Engineer: The target is a SAM-dependent methyltransferase, possibly a single domain of it, and the binder is a 94-residue minibinder. These are the two sequences.

Target: MSSTARGGKRSEADHYPTPAWCVDRLLEACALPGGRWLEPCAGEGAIAEAVLASRDDVMFDLHELRPDCLPALQRIVPDGRIALGDVLLRSPPRTRYDVVITNPPFSSAQPVLEWSLRAGTTVVLLLRLNFLGTRGRAAFMRRHPPDVYVLPDRPSFTGKGTDSIEYAWFVWPRERREAGTIRVLATTDKDQRQQRKPVRGPDQPAPKDALRR

Starting design: MYEKELKEVKKELKKYLLDKAKKLDLDFDEDEAEKEVDEFEEIILKNVDKEDYKEFLAKAKKDIKYYKNSNIIFLNAEGLFLLVLYELEQERKK

A model of the two together, with the target as the first chain:
């Protein structure tokens, strides 16, 4: 039973576009397989867009709850599937994705992680660094240790400054291991961290064939 | 009230969800589809004003048909509800 059945409003805090440089630093350091990728909390598709700008061996499916994100998502993945709804309310596909990658809402990070581990063979989440060290997750982290790729620069999700906390890419590979690794990613110059382009211009419509009326 | 229109939308939604579950290889059966269809009714009753039921149900029926072959897929009752609500809001802004 969904606990999120509401009159269609979502808070602005659930919409966290990931800066492209965060994805770029990960892709430079972490060898991820090509194939079918899923972004379960896509927002306007910033992660998918950054990956597709860097790689030509990836097909993305996207999940997003907010229908106002659809025009941006259709521009980014015109041939991929875009699924509307709360991903946590449905079992993942039986055929696993090669990679599941997302920046989940902070409040749902753990259930999104658990869902993602069932949906894909490699799971990549952008999380606050302290996700690693809480008492409530200790048993999980001991059983499923991630590789942790620390971002030495703090991202800005609001455009008004950086968060006061460090972030890392957490990577859970297919194989169970006794331990994971920690790596610090390359720095990104301040001017490059502030260089963002809109996913699309404010008045550019989605292609007619992709969003029929 | 609008029982006939609701019955039609529920029937079409159930068919849509089962067809999509098969196409996407989802672990999703008839009982789960019926639960989603009943949840769609509950969401409408809780969140849609009675004077808007006819408009909402007509739009839902059109959306189920329109998105049948689209790369945009609603996964559950909430997904369809939010899509219909969003599209009606956009139409009113014209």
């Amino acid at each position: 039973m969904s606990s999120t059945a509401r009159g269609g409003k979502r808070s602005e805090a659930d919409h966290y576009p990931t800066p492209a440089w965060c994805v770029d630093r990960l892709l430079e350091a972490c060898a991820l397989p090509g194939g079918r990728w899923l972004e379960p909390c896509a927002g306007e598709g910033a992660i998918a867009e950054a990956v597709l700008a860097s790689r030509d061996d990836v097909m993305f499916d996207l999940h997003e709850l907010r229908p106002d994100c659809l025009p941006a998502l259709q521009r980014i993945v015109p041939d991929g599937r875009i699924a509307l709804g709360d991903v946590l309310l449905r079992s993942p596909p039986r055929t696993r994705y090669d990679v599941v990658i997302t920046n989940p809402p902070f409040s749902s990070a753990q259930p999104v992680l658990e869902w993602s581990l069932r949906a894909g063979t490699t799971v990549v989440l952008l999380l606050r660094l302290n996700f690693l060290g809480t008492r409530g997750r200790a048993a999980f982290m001991r059983r499923h240790p991630p590789d942790v790729y620390v971002l030495p620069d703090r991202p800005s999700f609001t455009g008004k400054g950086t968060d006061s906390i460090e972030y890392a890419w957490f990577v859970w590979p297919r194989e169970r291991r006794e331990a994971g690794t920690i790596r610090v990613l390359a720095t990104t110059d301040k001017d490059q961290r502030q260089q963002r382009k809109p996913v699309r211009g404010p008045d550019q419509p989605a292609p007619k064939d992709a969003l029929r009326r | 009230m609008y029982e006939k229109e609701l019955k039609e939308v529920k029937k079409e939604l159930k068919k849509y969800l089962l067809d999509k579950a098969k196409k996407l290889d989802l672990d999703f059966d008839e009982d789960e589809a019926e639960k989603e269809v009943d949840e769609f009714e509950e969401i409408i009753l809780k969140n849609v004003d009675k004077e808007d039921y006819k408009e909402f149900l007509a739009k839902a029926k059109k959306d189920i048909k329109y998105y049948k072959n689209s790369n945009i897929i609603f996964l559950n009752a909430e997904g369809l509800f939010l899509l219909v609500l969003y599209e009606l809001e956009q139409e009113r802004k014209k």

Engineer: How does the starting design sit on the target?

Analyst: Every pose and ranking discussed here comes from a structure prediction model; no experiment confirms any of them. In the model, three stretches of the binder make the interface. The first is the loop around D25 to F28, where D25 and D27 form salt bridges with the target's R94, L26 rests on the target's P93 and F28 on its R90. The second is N71 to L75, whose backbone pairs with the target strand at I82 and L84. There the side chain of N71 also hydrogen-bonds to the backbone of the target's P78 and G80, and L75 sits among the target's H63, A83 and R90. The third is helix 4, where L82 and Y86 cover the target's P67, L83 meets its L84, and E78 touches its L65 but lies near D86, a residue of the same charge.

Engineer: The first design carries three mutations: E to R at position 36, E to A at position 42 and E to R at position 78. Positions 36 and 42 are on helix 2, and 78 is on helix 4. How does it compare with the starting design?

Analyst: It ranks worse, so the starting design remains the reference. The new contacts look attractive: R78 forms a salt bridge with the target's D86, and the R36 side chain hydrogen-bonds to the backbone of the target's L89. Position 42 has no lasting contact before or after. But the pose shifts, and L24, D25 and L26 lose packing on the target's R81, R94 and P93. Those losses may outweigh the gains, though the three mutations can't be separated.

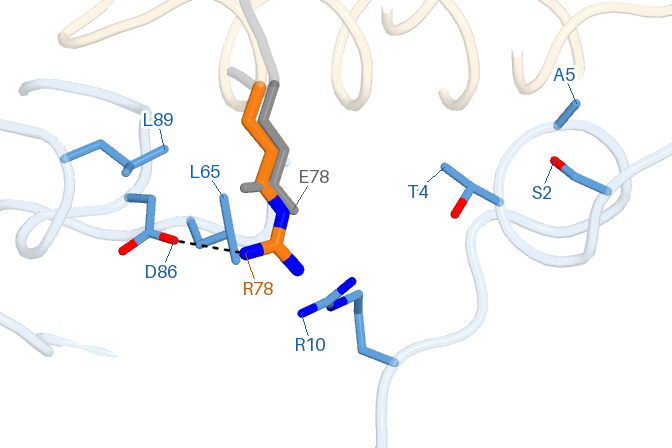
Close-up of E to R at position 78, with the old side chain in gray, the new one in orange and target residues including L65, D86 and L89 in blue. The close-ups each come from a single predicted structure, whose polar contacts are dashed; only those that persist from model to model count as bonds in the text.

Engineer: Next is Y to Q at position 86, near the end of helix 4.

Analyst: Predicted binding is essentially unchanged, and the reference stays. Y86 lies against the target's P67 and D68. Q86 keeps both contacts, and its side chain adds a hydrogen bond to the backbone of D68. The polar gain perhaps offsets the lost aromatic ring.

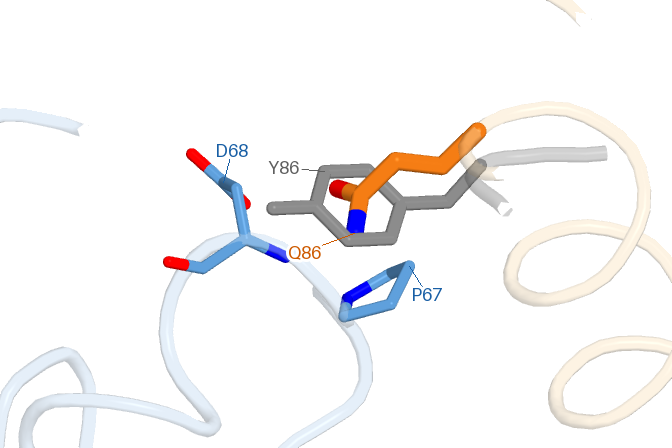
Close-up of Y to Q at position 86, with the target's P67 and D68.

Engineer: What about N to I at position 71, in the loop leading into the binder's strand?

Analyst: This one ranks far worse, and the model no longer places the binder with any confidence. The reference is kept. N71 uses its side chain to hydrogen-bond to the backbone of the target's P78 and G80. Isoleucine's side chain is purely hydrocarbon and can't replace those bonds, which is a likely reason for the drop.

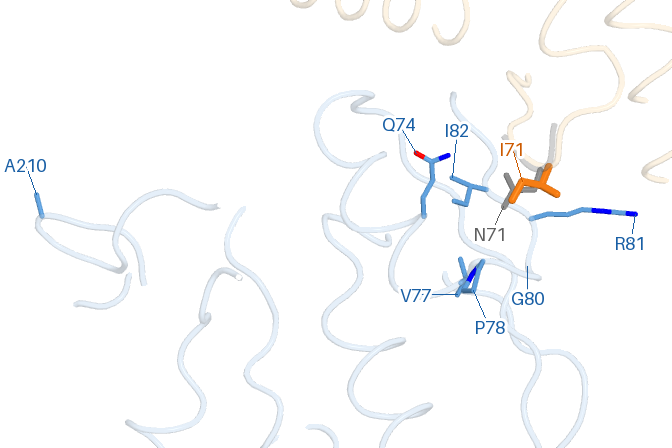
Close-up of N to I at position 71, with target residues including P78, G80 and I82.

Engineer: And Y to M at position 66, on helix 3?

Analyst: Computed binding stays about level, so the reference doesn't change. Neither side chain has a lasting contact with the target, which fits the flat result.

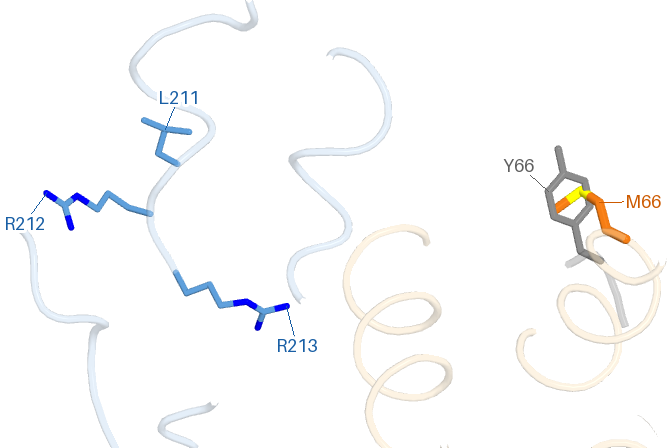
Close-up of Y to M at position 66, with the target's L211, R212 and R213.

Engineer: Then N to S at position 47, on helix 2.

Analyst: It comes out level with the reference, which is retained. The pose moves somewhat, but position 47 makes no steady contact with the target in either version. One small polar residue replaces another away from the interface.

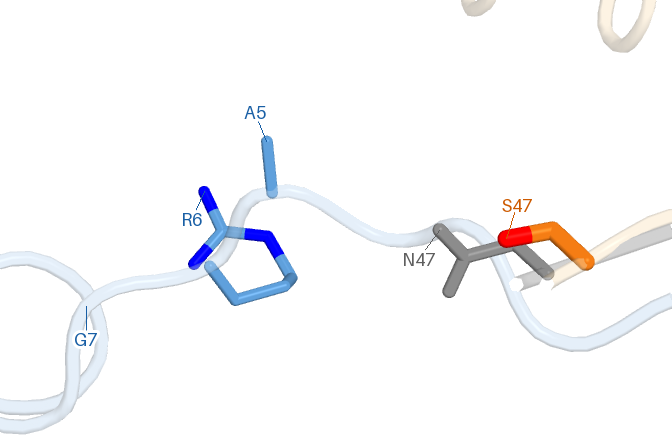
Close-up of N to S at position 47, with the target's A5, R6 and G7.

Engineer: Now L to M at position 83, on the face of helix 4 that meets the target.

Analyst: This design comes out ahead in the prediction and becomes the reference. L83 touches only the target's L84, whereas M83 reaches P67, L70 and L84. Nearby, F74 gains contact with L84 and L75 with G85. Methionine's longer, flexible, nonpolar side chain probably suits this greasy patch.

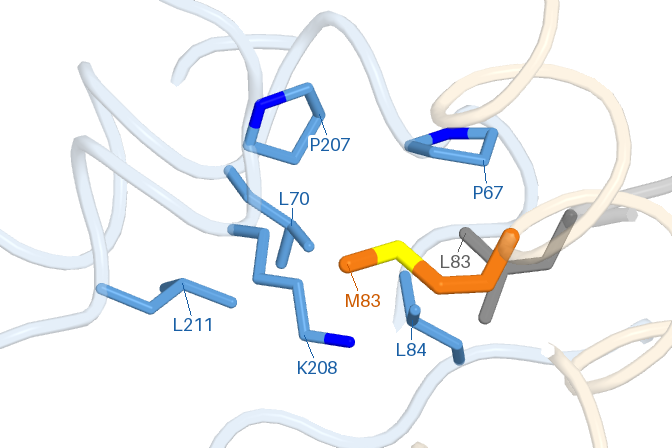
Close-up of L to M at position 83, with target residues including P67, L70 and L84.

Engineer: With M83 in place, the next design combines L to F at position 26, E to Q at position 36 and L to E at position 82.

Analyst: It is predicted to strengthen binding, and all three mutations carry forward. F26 now covers the target's R90, P92 and P93, where L26 met only P93, and its backbone hydrogen bond to R94 remains. Q36 hydrogen-bonds through its side chain to the backbone of L89, which E36 hardly contacted. E82 still lies on L65 and P67, as L82 did. There are losses too: L24 leaves R81, and the side-chain hydrogen bonds from N71 to P78 and G80 are absent from this pose. The broad aromatic ring at 26 may help most, but nothing here isolates it.

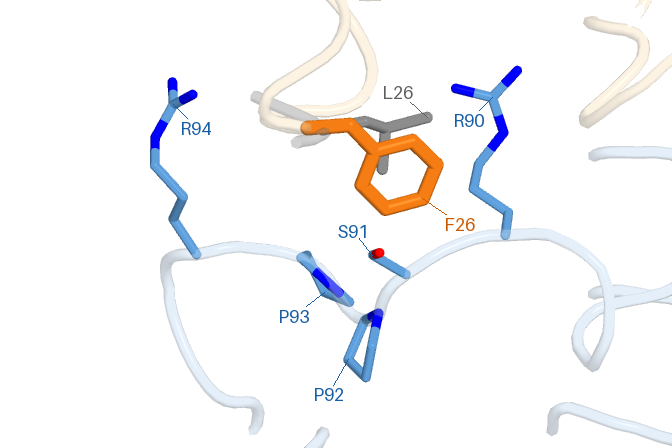
Close-up of L to F at position 26, with target residues including R90, P92 and P93.

Engineer: The next one has L to S at position 75, M to D at position 83 and K to Q at position 94, the last at the very end of the chain.

Analyst: It ranks far worse, without a trustworthy pose, and the reference holds. L75 is buried among the target's H63, A83, L84 and G85, and M83 sits on P67. Serine is small and polar, and aspartate is charged, so both give up nonpolar contact; that likely hurts, although their shares can't be told apart. K94 has no steady contact to lose.

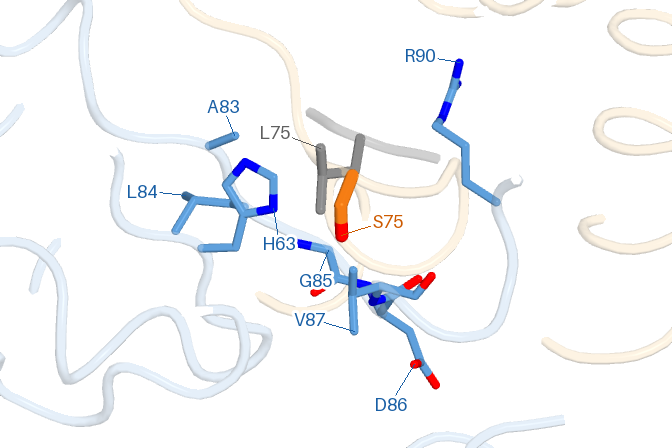
Close-up of L to S at position 75, with the variant laid onto the earlier design's pose near target residues including H63, A83 and L84.

Engineer: Another triple follows: I to V at position 72 and I to Y at position 73, both in the binder's strand, plus E to K at position 78 on helix 4.

Analyst: Predicted binding is improved again, and this design is the new reference. V72 stays against the target's L70, I82 and L84, and trades D79 for Q74. Y73 keeps the backbone pairing with I82 and L84 and adds side-chain contact with I82 and A83. K78 still touches L65 and L89, and now forms a salt bridge with D86. The pose shifts as well: L24 regains R81, while D25 loses its hydrogen bond to the backbone of T95. Opposite charges at 78 and D86 are a plausible source of gain, but the three mutations are only seen together.

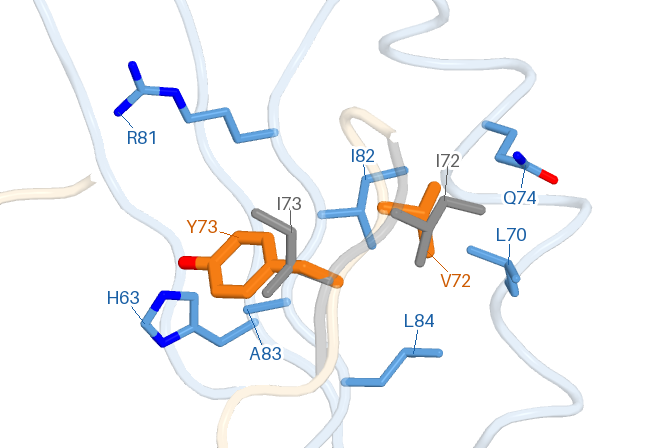
Close-up of I to V at position 72 and I to Y at position 73, with target residues including L70, I82, A83 and L84.

Engineer: Position 83 comes up again, this time M to F.

Analyst: The ranking barely moves, and the reference keeps M83. In the current pose M83 touches the target's P67; F83 touches P67 and L84. Both side chains are large and nonpolar, so the model seems to accept either one.

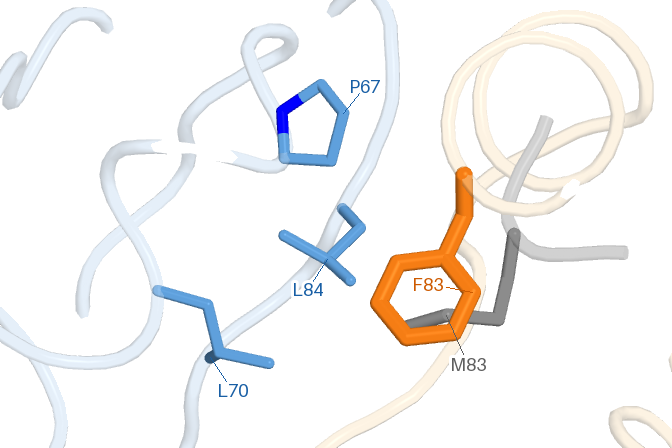
Close-up of M to F at position 83, with the target's P67, L70 and L84.

Engineer: Next come D to G at position 25, N to G at position 71 and V to I at position 72.

Analyst: This design ranks far worse and settles into a different pose, so the reference stands. D25 loses its salt bridge and its backbone pairing with the target's R94. G71 has no side chain to hydrogen-bond to P78 and G80, and the backbone bond to I82 goes too. I72 ends up on R90 instead of L70, Q74, I82 and L84. Removing two polar side chains that anchor the binder is the likelier cause, but the design doesn't divide the blame.

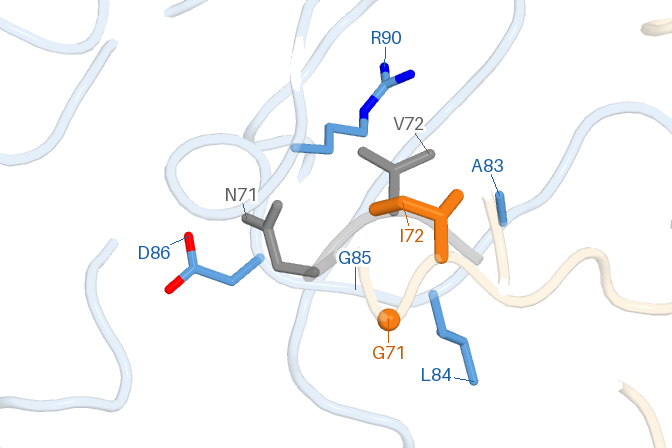
Close-up of V to I at position 72 and N to G at position 71, with the old binder laid onto the new pose near target residues including L84, G85, D86 and R90.

Engineer: D to E at position 49, in a loop?

Analyst: Computed binding holds steady, and the reference remains. D49 has no lasting contact with the target, and E49 only grazes S3. The charge is the same and the site is peripheral, so little change is unsurprising.

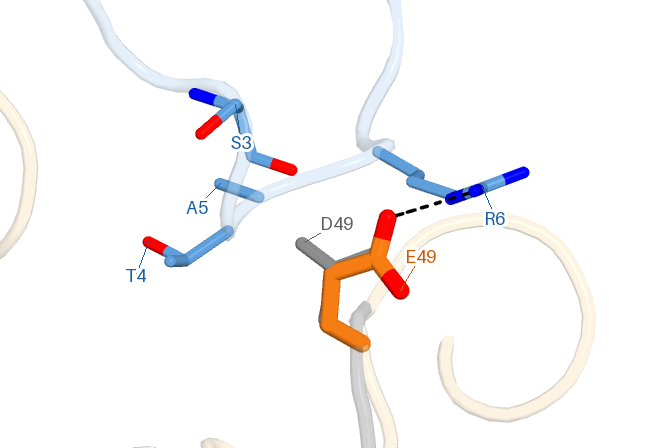
Close-up of D to E at position 49, with the old binder laid onto the new pose near the target's S3, T4, A5 and R6.

Engineer: Back to position 86, now Y to D.

Analyst: It is predicted to weaken binding, and Y86 is retained. D86 of the binder keeps contact with the target's P67 but loses D68. Aspartate is shorter than tyrosine and carries the same charge as D68, which may explain why it fares worse here than the neutral glutamine did against the starting design.

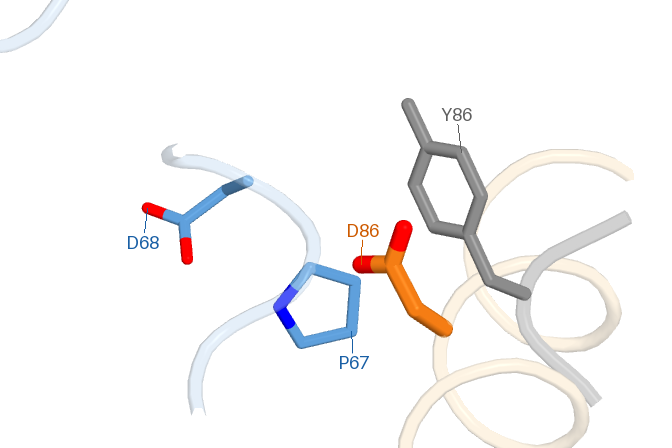
Close-up of Y to D at position 86, with the target's P67 and D68.

Engineer: The next design has F to L at position 26, Y to I at position 73 and E to L at position 82, which restores the starting residue at each.

Analyst: It falls behind the reference in the prediction, so F26, Y73 and E82 stay. L26 gives up the target's P92, though it gains a backbone hydrogen bond to R94. I73 keeps the strand pairing but swaps contact with I82 for R81. L82 touches the same L65 and P67 as E82. Smaller side chains at 26 and 73 probably cover less of the target, but the three effects remain combined.

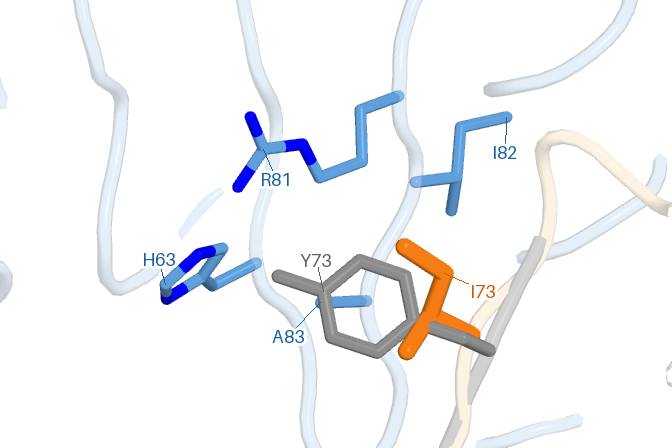
Close-up of Y to I at position 73, with the target's H63, R81, I82 and A83.

Engineer: And N to E at position 47?

Analyst: No real change in predicted binding, and the reference is kept. As with serine, the new side chain finds no steady partner on the target.

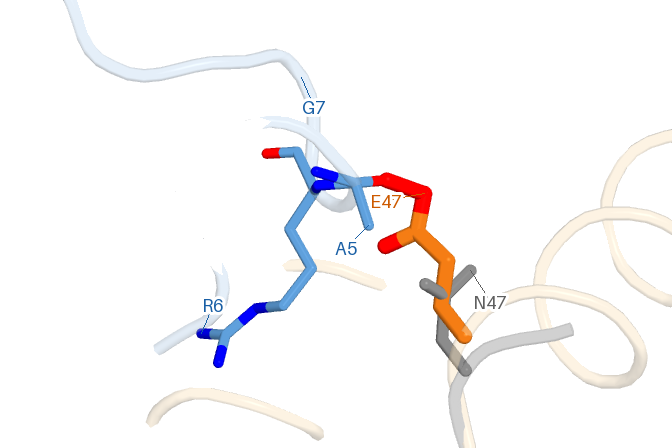
Close-up of N to E at position 47, with the target's A5, R6 and G7.

Engineer: Then V to Y at position 72, in the middle of the strand segment.

Analyst: It ranks far worse, and the model loses confidence in the pose. The reference is unchanged. V72 nestles against the target's L70, Q74, I82 and L84. Tyrosine is much bulkier and brings a polar hydroxyl, so it probably doesn't fit where valine does.

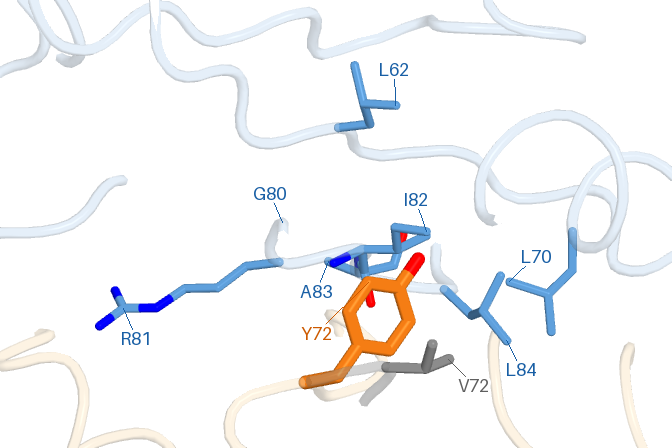
Close-up of V to Y at position 72, with the variant laid onto the earlier design's pose near target residues including L70, I82 and L84.

Engineer: Which design is best overall?

Analyst: The one that added V72, Y73 and K78 to a binder already carrying F26, Q36, E82 and M83. It ranks far better than the starting design, with a confidently predicted interface.

Final design: MYEKELKEVKKELKKYLLDKAKKLDFDFDEDEAEKQVDEFEEIILKNVDKEDYKEFLAKAKKDIKYYKNSNVYFLNAKGLFEMVLYELEQERKK

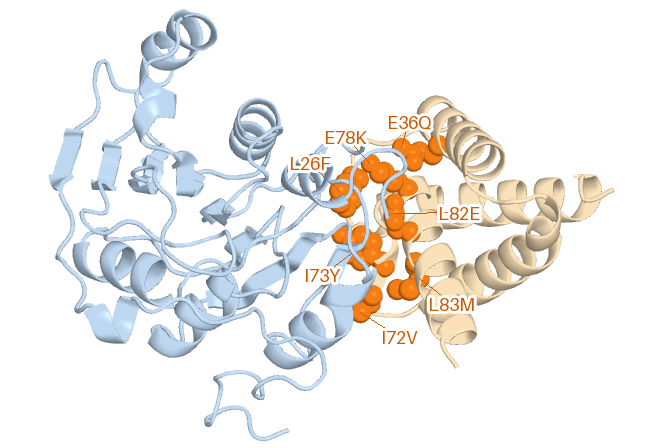
The whole final complex, with the target in pale blue, the binder in pale orange and the side chains that differ from the start as orange spheres.

Engineer: So what does this target want from a binder?

Analyst: The predictions favor a strand that pairs with the target's I82 and L84, flanked by a loop and a helix. At 71 they favor asparagine: isoleucine alone is very costly, and glycine appears in a design that fails badly. At 72 they favor a compact nonpolar side chain such as valine, and clearly disfavor tyrosine. At 73, next door, tyrosine appears in the better-ranked designs, but always alongside other mutations. L75 looks best left large and nonpolar, though serine was seen only in a combination.

In the loop, D25 and D27 answer the positive charge of the target's R94, and a broad aromatic at 26 suits R90, P92 and P93. The evidence for 25 and 26 also comes from combined mutations.

On helix 4, position 83 favors a large nonpolar side chain, with methionine ahead of leucine and phenylalanine about equal to methionine. Position 86 tolerates tyrosine or glutamine but not aspartate beside the target's D68. A positive charge at 78 can pair with D86, yet it appears in one design that ranks better and one that ranks worse, so it helps only if the rest of the pose holds. Changes at 47, 49 and 66, away from the main contacts, make little difference.

What to avoid, then, is losing the polar anchors at 25 and 71, crowding 72, or placing negative charge against D68.